# Designing a binder against an M67 family metallopeptidase, one swap at a time

The target is an M67 family metallopeptidase from Paenibacillus.

Target sequence: MISTSNNRVSSITKSCTKRIIDYCAQQLPYEACGLLLAATDSDMIIDFQPIVNRHEAAEQAFLFDAEQWVHHYFSAIQSGHHVVGIFHSHPAEEASPSQADIEGFIDHQLIYAIVSLKQIDRPQLQFYRFDHAANRFWDCPLMLA

Starting binder sequence: LKELKDMLADFIAGLEIGNIQEFAKLFIKKYGKENFKELGDELLEELRKLRKEKNGRVTKEDLKEMAKKVFEEFEKRKNQ

Modelled complex:
């Protein structure tokens, strides 16, 4: 198992998972996206920050609105949070990374969360890390706290 | 050895969004927390201008160039 340098995140709160899934459902039929937050030096994701999906094909892809991510990135750091990952949703697909996700991600330090709403009554949330050497995502299950 | 200017440009253009923690750590060590807020405010102002100027059709290269210019002007003010 490859140990990442400064990103030792191993868990996420049950409250945060519920809130992320609820938010993603509210954005249907569009992909939702945003930031995953931990307190500084914490190994637990405790919050998230939505970012508007500005992608022109927003039902099948996501693109962070540049103004919002700059604002929220700088605000999170100033308030003592770490941005430890990102999330997005698949309204009609499984919670597996797409080729577009692979081509758009190049930072091995982030947790990548994907919410599938393919079955709206059974949403799925899966976590990944990106391995630059193998150029692929690896499952990175987190403990529910 | 990464330059802060290039890290910021790649982040703003959406090419390396995961460098957030590293950029902030290195920037704050060199310039302090107050200047980190100032940089963020300036970037937001210039993003809004760029979006208006390009009528919403801002390219990734536009974003990189804007971010580098903002950072270079910031550095000039702080190193004088």

Every structure and every outcome below was computed by a prediction model, and none has been tested at the bench.

## Step 1: p.Leu44His

The first swap was made in the starting binder, which served as the first parent sequence, meaning the best design so far. Leu44 sits on the binder's third helix, where it lay against the target's Glu67 and His71. The swap put a more polar, ring-bearing side chain in its place.

p.Leu44His was predicted to make the binder less potent against the target than the parent sequence, so Leu44 stayed. His44 still touched Glu67 and His71, but the binder's neighboring Arg48 lost its salt bridge with Glu67. Losing that charge pairing may have contributed, as may histidine's greater polarity.

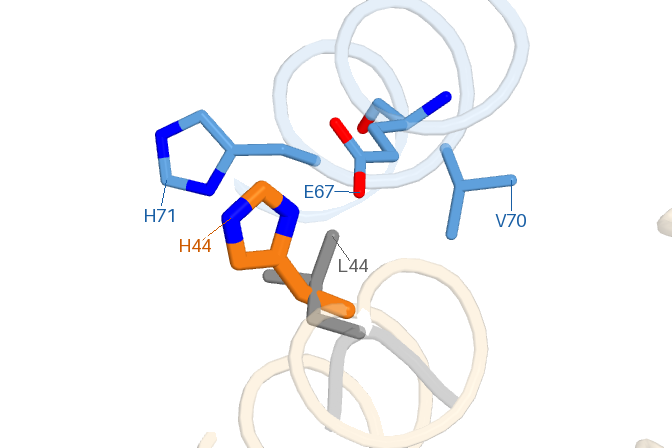
Close-up of p.Leu44His with the target's Glu67, Val70 and His71; the old side chain is gray, the new one orange and the target's residues blue. In every panel, a dashed line is a polar contact in that particular model; only those that persist from model to model count as bonds in the text.

## Step 2: p.Phe23Leu

Phe23 is on the binder's second helix and had no lasting contact with the target. The swap kept the position hydrophobic but gave up the aromatic ring.

Once p.Phe23Leu was made, the predicted interaction with the target was undermined, and the parent sequence did not change. Leu23 made no lasting contact either. The one recorded difference was elsewhere: the binder's Phe36 no longer touched the target's Gln78. These contacts do not really explain the result. Phe23 may matter indirectly, through the binder's own packing, but that is only an inference.

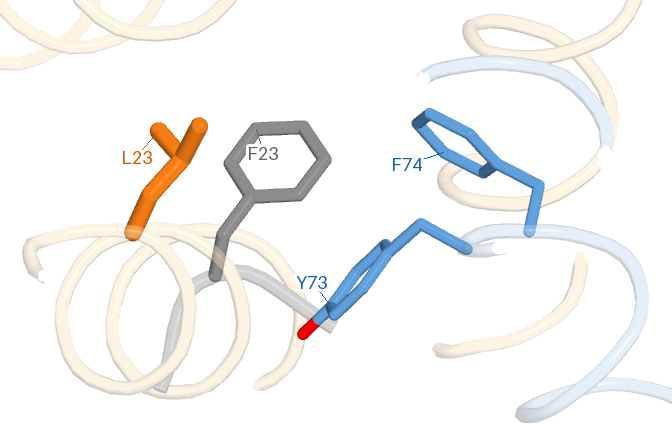
Close-up of p.Phe23Leu with the target's Tyr73 and Phe74.

## Step 3: p.Lys37Leu + p.Arg51Trp

Two swaps were made together on the third helix. Lys37 lay along the target's Gln78. Arg51 formed salt bridges with the target's Asp65 and Glu67, although the target's Arg54, which carries the same charge, was also close by. Both swaps replaced a positive charge with a hydrophobic side chain.

Within the binder, the p.Lys37Leu + p.Arg51Trp change was predicted to decrease affinity for the target by a large margin, and neither swap was kept. The model could not place this variant reliably, so there are no new contacts to interpret. Tryptophan cannot form a salt bridge with Asp65 or Glu67, which may be part of the reason, but the pair does not show how much each swap cost.

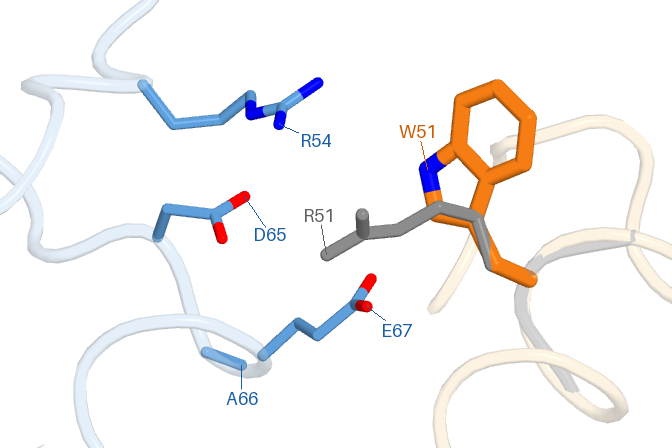
Close-up of p.Arg51Trp, laid onto the earlier design's pose, with the target's Arg54, Asp65, Ala66 and Glu67.

## Step 4: p.Gln21Asn

Gln21, on the second helix, lay against the target's His82, and its side chain hydrogen-bonded to the backbone of Val83. Asparagine carries the same amide group on a side chain one carbon shorter.

With p.Gln21Asn in place, the binder was predicted to outperform the parent sequence, and Asn21 was carried forward. Asn21 kept both the contact with His82 and the hydrogen bond to the backbone of Val83. Phe36 again lost its touch on Gln78, as it had in step 2, where the outcome went the other way, so that contact alone is a poor guide. The contacts do not account for the gain. They show only that the shorter amide could do the same job.

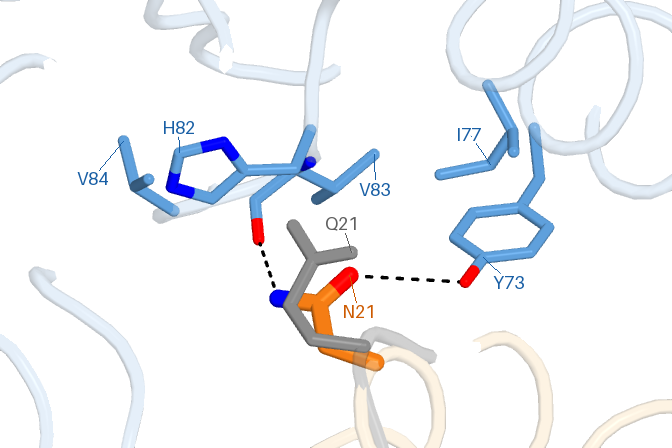
Close-up of p.Gln21Asn with the target's Tyr73, Ile77, His82, Val83 and Val84.

## Step 5: p.Phe36Met + p.Leu47Ala

Both positions are on the third helix. Phe36 rested against the target's Tyr73, Phe74 and Ile77, while Leu47 touched Ala66 and Glu67. The first swap removed an aromatic ring, and the second cut a side chain down to a single methyl group.

Against the parent sequence, p.Phe36Met + p.Leu47Ala was predicted to leave a much poorer binder, so both original residues stayed. Again the model gave no trustworthy placement and no contacts to compare. Less hydrophobic surface at position 47 and a lost ring at position 36 are both plausible causes, and this step cannot separate them.

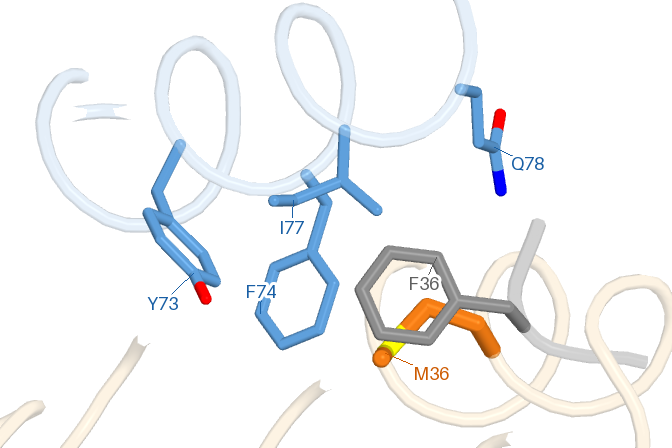
Close-up of p.Phe36Met with the target's Tyr73, Phe74, Ile77 and Gln78.

## Step 6: p.Asn19Asp + p.Leu47Met

Asn19 lies in the loop between the first and second helices, where it made only slight contact with the target's Asp107. Leu47, on the third helix, touched Ala66 and Glu67. One swap introduced a negative charge, and the other exchanged one hydrophobic side chain for a longer, more flexible one.

p.Asn19Asp + p.Leu47Met was predicted to render the binder more potent at binding the target, and both swaps entered the parent sequence. Met47 kept Ala66 and Glu67 and added Val70, while Asp19 lightly touched Asp107 and Gln109. There were losses too: Arg48 no longer touched Glu67, and Arg51 moved away from both Arg54 and its salt bridge with Asp65. Methionine's extra reach onto Val70 may have helped, but the two swaps were not tested apart.

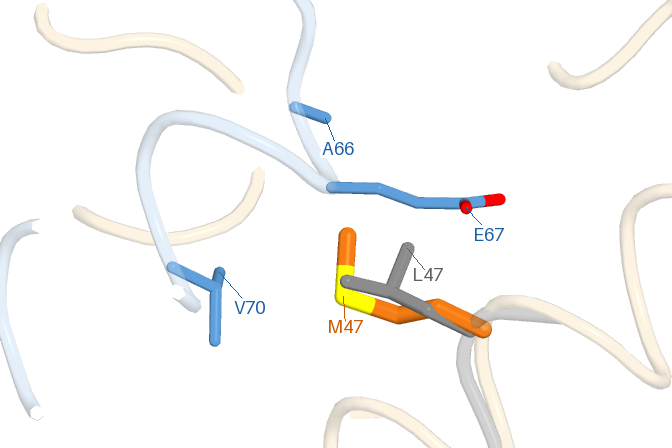
Close-up of p.Leu47Met with the target's Ala66, Glu67 and Val70.

## Step 7: p.Phe11Met

Phe11, on the first helix, lay against the target's Trp69, and its backbone also hydrogen-bonded to that residue. The swap replaced a rigid ring with a flexible hydrophobic chain.

Once p.Phe11Met was made, the predicted interaction was preserved at about the level of the parent sequence, which was left as it was. The backbone hydrogen bond to Trp69 remained, while the side chain's contact shifted from Trp69 to Tyr73. Both target residues are aromatic, and a hydrophobic side chain can rest on either, which may be why little changed.

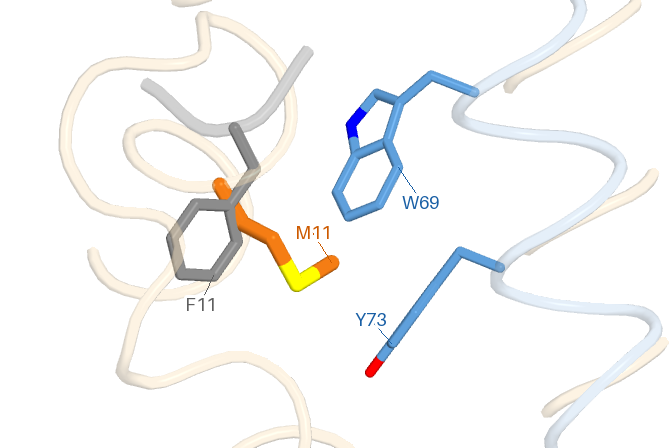
Close-up of p.Phe11Met with the target's Trp69 and Tyr73.

## Step 8: p.Leu43Phe

Leu43, on the third helix, rested against the target's Phe74. The swap kept the position hydrophobic but made it bulkier and aromatic.

Within the binder, the p.Leu43Phe change was predicted to decrease affinity for the target greatly, and Leu43 was retained. Phe43 lost Phe74 and managed only a faint contact with Val70. The likely reason is size: the larger ring may not fit where leucine did.

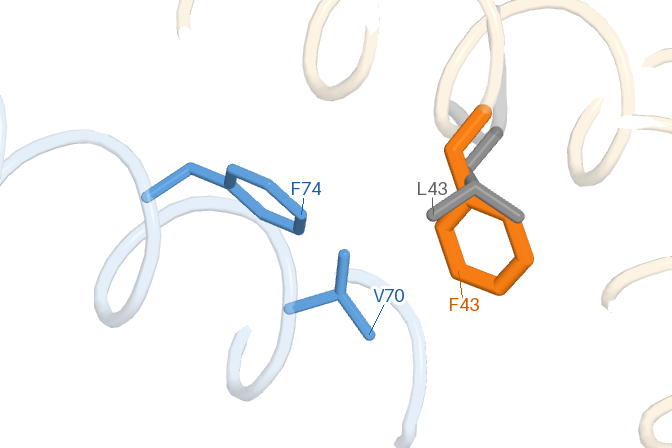
Close-up of p.Leu43Phe with the target's Val70 and Phe74.

## Step 9: p.Phe36Glu

Phe36 came up again, this time touching Phe74 and Ile77 on the target. The swap put a negatively charged side chain in place of the aromatic one.

With p.Phe36Glu in place, the binder was predicted to fall far short of the parent sequence, and Phe36 stayed. Glu36 still touched Ile77 but lost Phe74. Arg51 regained a salt bridge with Asp65, which evidently did not make up for the damage. A charged group is poorly suited to hydrophobic neighbors such as Phe74 and Ile77, and that probably counted against it.

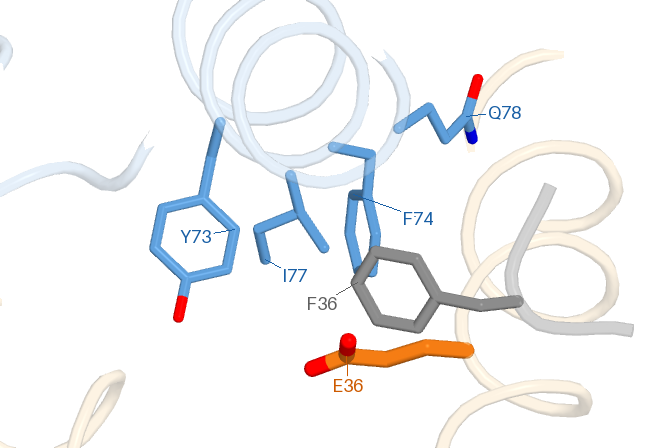
Close-up of p.Phe36Glu with the target's Tyr73, Phe74, Ile77 and Gln78.

## Step 10: p.Arg51His

By now Arg51, on the third helix, held a salt bridge with the target's Glu67 alone. Histidine is shorter and is mostly uncharged at neutral pH.

Against the parent sequence, p.Arg51His was predicted to leave a poorer binder, and the arginine was kept. His51 made no lasting contact with the target, although the binder's Arg48 now lay against Glu67. The lost salt bridge is the likely reason. It also fits step 3, where Arg51 was replaced as one of a pair.

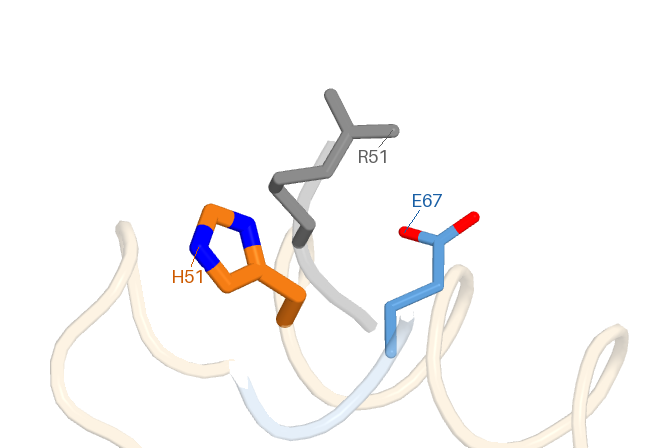
Close-up of p.Arg51His with the target's Glu67.

## Step 11: p.Phe36Met

This step made one of the step 5 swaps on its own. Phe36 still rested against the target's Phe74 and Ile77, and methionine is hydrophobic but has no ring.

p.Phe36Met was predicted to render the binder far less potent at binding the target, so the parent sequence kept its phenylalanine. Met36 touched the same two residues, yet the binder's Ile12 lost its contact with Val70. A list of contacts can therefore look intact at a position while the prediction drops sharply. Loss of the aromatic ring is a reasonable explanation, since glutamate at this position lacked one too. This swap alone was costly, though the share of p.Leu47Ala in step 5 remains unknown.

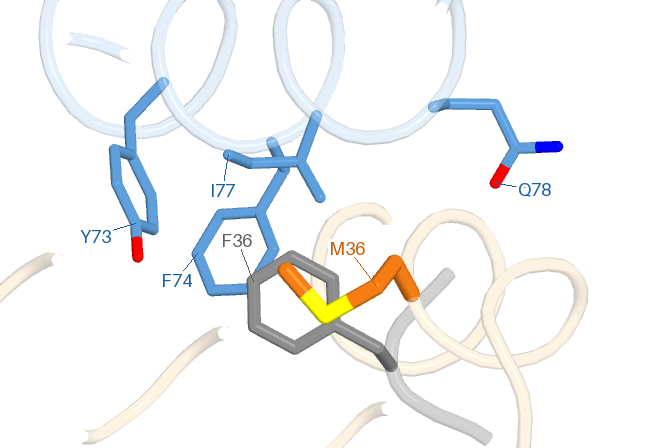
Close-up of p.Phe36Met with the target's Tyr73, Phe74, Ile77 and Gln78.

## Step 12: p.Leu39Tyr

Leu39, on the third helix, lay against the target's Phe74. Tyrosine is larger and aromatic, and it carries a hydroxyl group.

Once p.Leu39Tyr was made, the predicted interaction held at roughly the parent sequence's level, and the swap was not adopted. Tyr39 kept Phe74. Elsewhere, the binder's Asp19 gained Gln109, Phe23 gained Tyr73 and Leu43 gained Val70, while the backbone of Phe11 lost its hydrogen bond to Trp69. Those gains and that loss may have offset one another.

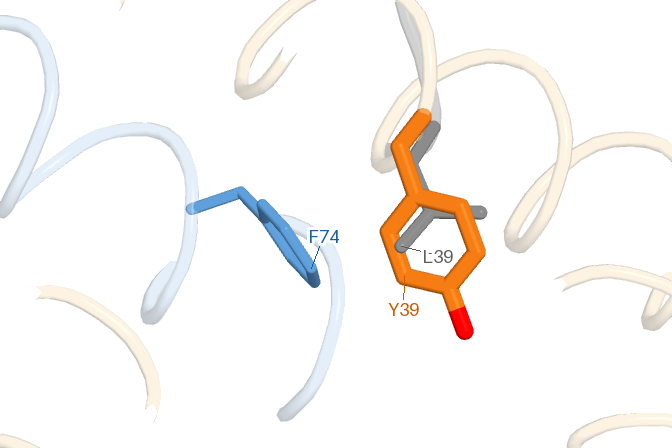
Close-up of p.Leu39Tyr with the target's Phe74.

## Step 13: p.Met47Gln

Met47, brought in at step 6, touched the target's Ala66, Glu67 and Val70. Glutamine is similar in length but ends in a polar amide.

Within the binder, the p.Met47Gln change was predicted to decrease affinity for the target severely, and Met47 stayed. Gln47 kept Ala66 and Glu67 but lost Val70. With length nearly matched, polarity is the likely culprit: an amide is a poor partner for a hydrophobic valine.

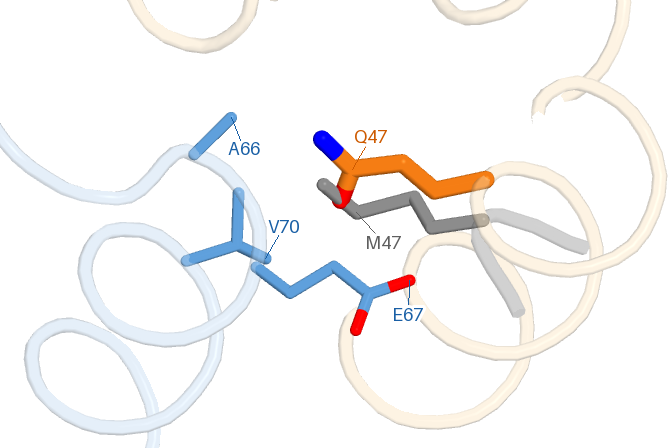
Close-up of p.Met47Gln with the target's Ala66, Glu67 and Val70.

## Step 14: p.Leu43Lys

Leu43 was resting against the target's Phe74, as it had before step 8. This time the swap brought in a long, positively charged side chain.

With p.Leu43Lys in place, the binder was predicted to underperform the parent sequence by a wide margin, and leucine was kept. No reliable placement came out, so the new contacts are unknown. A charge beside hydrophobic Phe74 is a plausible cause.

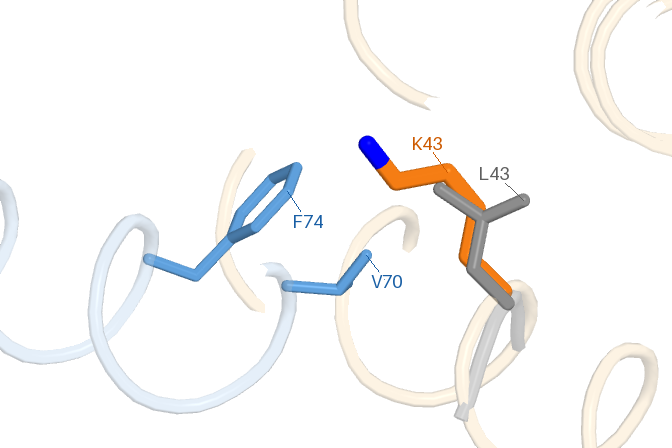
Close-up of p.Leu43Lys with the target's Val70 and Phe74.

## Step 15: p.Ile12Val

Ile12, on the first helix, rested against the target's Val70. Valine is also branched and hydrophobic, only one carbon smaller.

Against the parent sequence, p.Ile12Val was predicted to leave a better binder, and Val12 was carried forward. It kept Val70. Elsewhere in the binder, the backbone of Gly18 gained a hydrogen bond to the target's His108, Ile20 reached Asp107, and Arg51 lay against Glu67. The smaller side chain may have let the binder settle slightly differently, though the contacts cannot prove it.

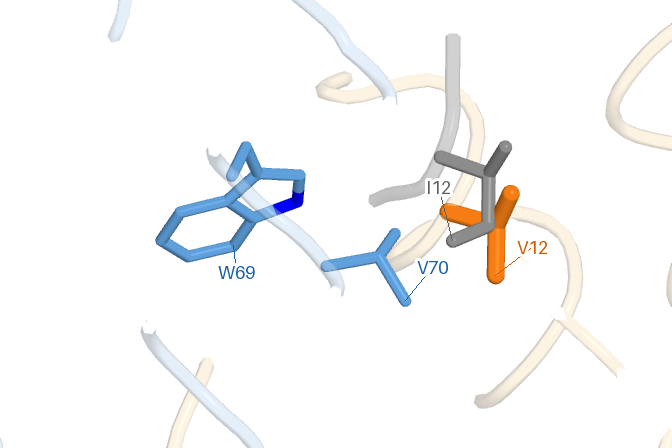
Close-up of p.Ile12Val with the target's Trp69 and Val70.

## Step 16: p.Lys37Arg

Lys37, on the third helix, lay along the target's Gln78. Arginine keeps the positive charge on a somewhat larger group.

p.Lys37Arg was predicted to leave the binder about equally potent at binding the target, and lysine stayed in the parent sequence. Arg37 kept Gln78. Ile20 gained Val83, while the backbone of Gly18 lost its hydrogen bond to His108. The unchanged charge probably explains why so little shifted.

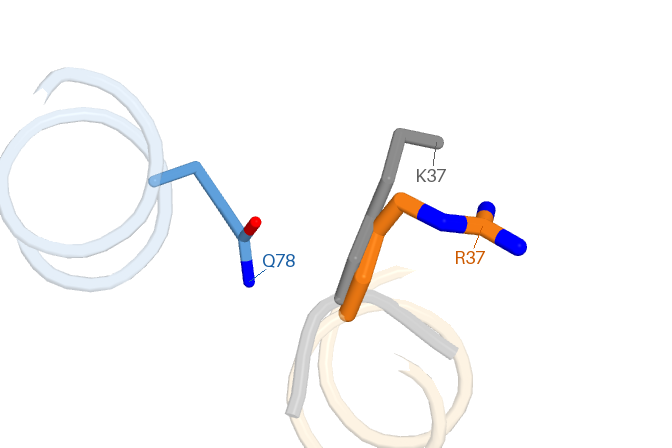
Close-up of p.Lys37Arg with the target's Gln78.

## Step 17: p.Gly40Met

Gly40, on the third helix, has no side chain and only grazed the target's Phe74. The swap added a long hydrophobic one.

Once p.Gly40Met was made, the predicted interaction was badly undermined, and glycine remained. Met40 did gain contact with Phe74, Phe11 gained Val70, and Arg48 formed a salt bridge with Glu67. In exchange, Leu43 lost Phe74, Arg51 lost its packing against Glu67, and the side chain of Lys33 lost its hydrogen bond to the backbone of Ile77. The added bulk probably displaced neighbors that were already well placed.

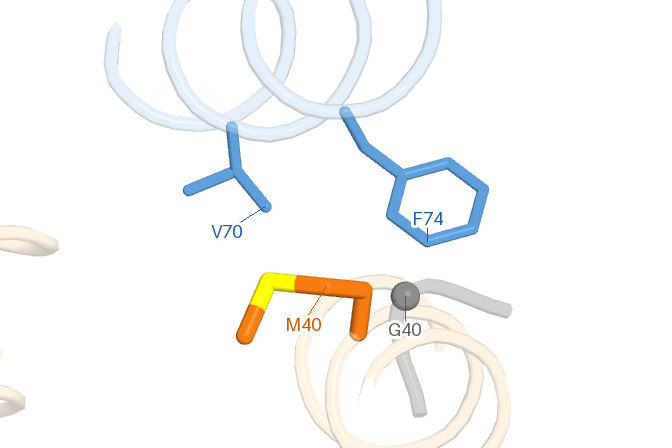
Close-up of p.Gly40Met with the target's Val70 and Phe74.

## The final design

The best design overall was the parent sequence left by step 15. It carries p.Ile12Val, p.Asn19Asp, p.Gln21Asn and p.Leu47Met, and it was predicted to be a far better binder than the starting one.

Final binder sequence: LKELKDMLADFVAGLEIGDINEFAKLFIKKYGKENFKELGDELLEEMRKLRKEKNGRVTKEDLKEMAKKVFEEFEKRKNQ

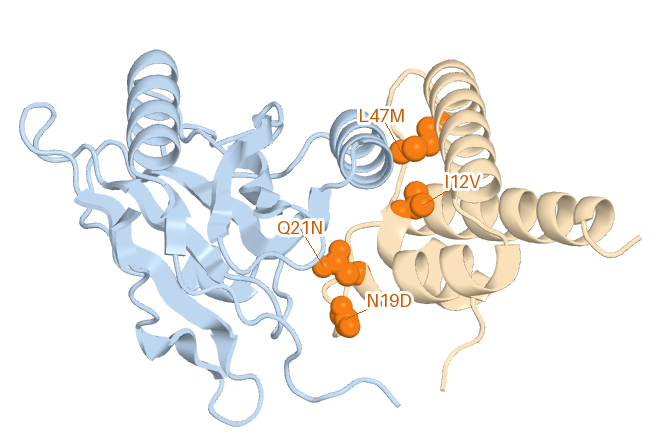
The whole final complex, with the target in pale blue, the binder in pale orange and the side chains that differ from the start as orange spheres.

## What this target wants from a binder

The predictions favor a third helix that lays hydrophobic side chains along the target's Val70, Phe74 and Ile77. Position 36 carries much of this and favors phenylalanine: both methionine and glutamate were costly. Position 43 favors leucine, since a larger ring and a charge both failed there. Position 47 favors a long hydrophobic side chain. Methionine arrived in a winning pair, so its own credit is uncertain, but glutamine in its place did badly. Leucine is the safer choice at 44, and glycine at 40, where added bulk was harmful.

Near the target's acidic Glu67, the predictions favor arginine at position 51. Histidine lost the salt bridge there, and tryptophan failed as part of a pair.

On the first two helices, valine at 12 suits Val70, and asparagine at 21 suits the backbone of Val83. Phenylalanine at 23 is worth keeping, though the contacts do not say why. Aspartate at 19 is unproven, because it was only introduced alongside Met47.

Some positions look forgiving: 11 accepted methionine, 39 accepted tyrosine and 37 accepted arginine, each with little predicted change. What the predictions warn against is polarity or charge facing the hydrophobic patch, and extra bulk where the helix already sits close. They also show that gaining a contact is not the same as gaining affinity.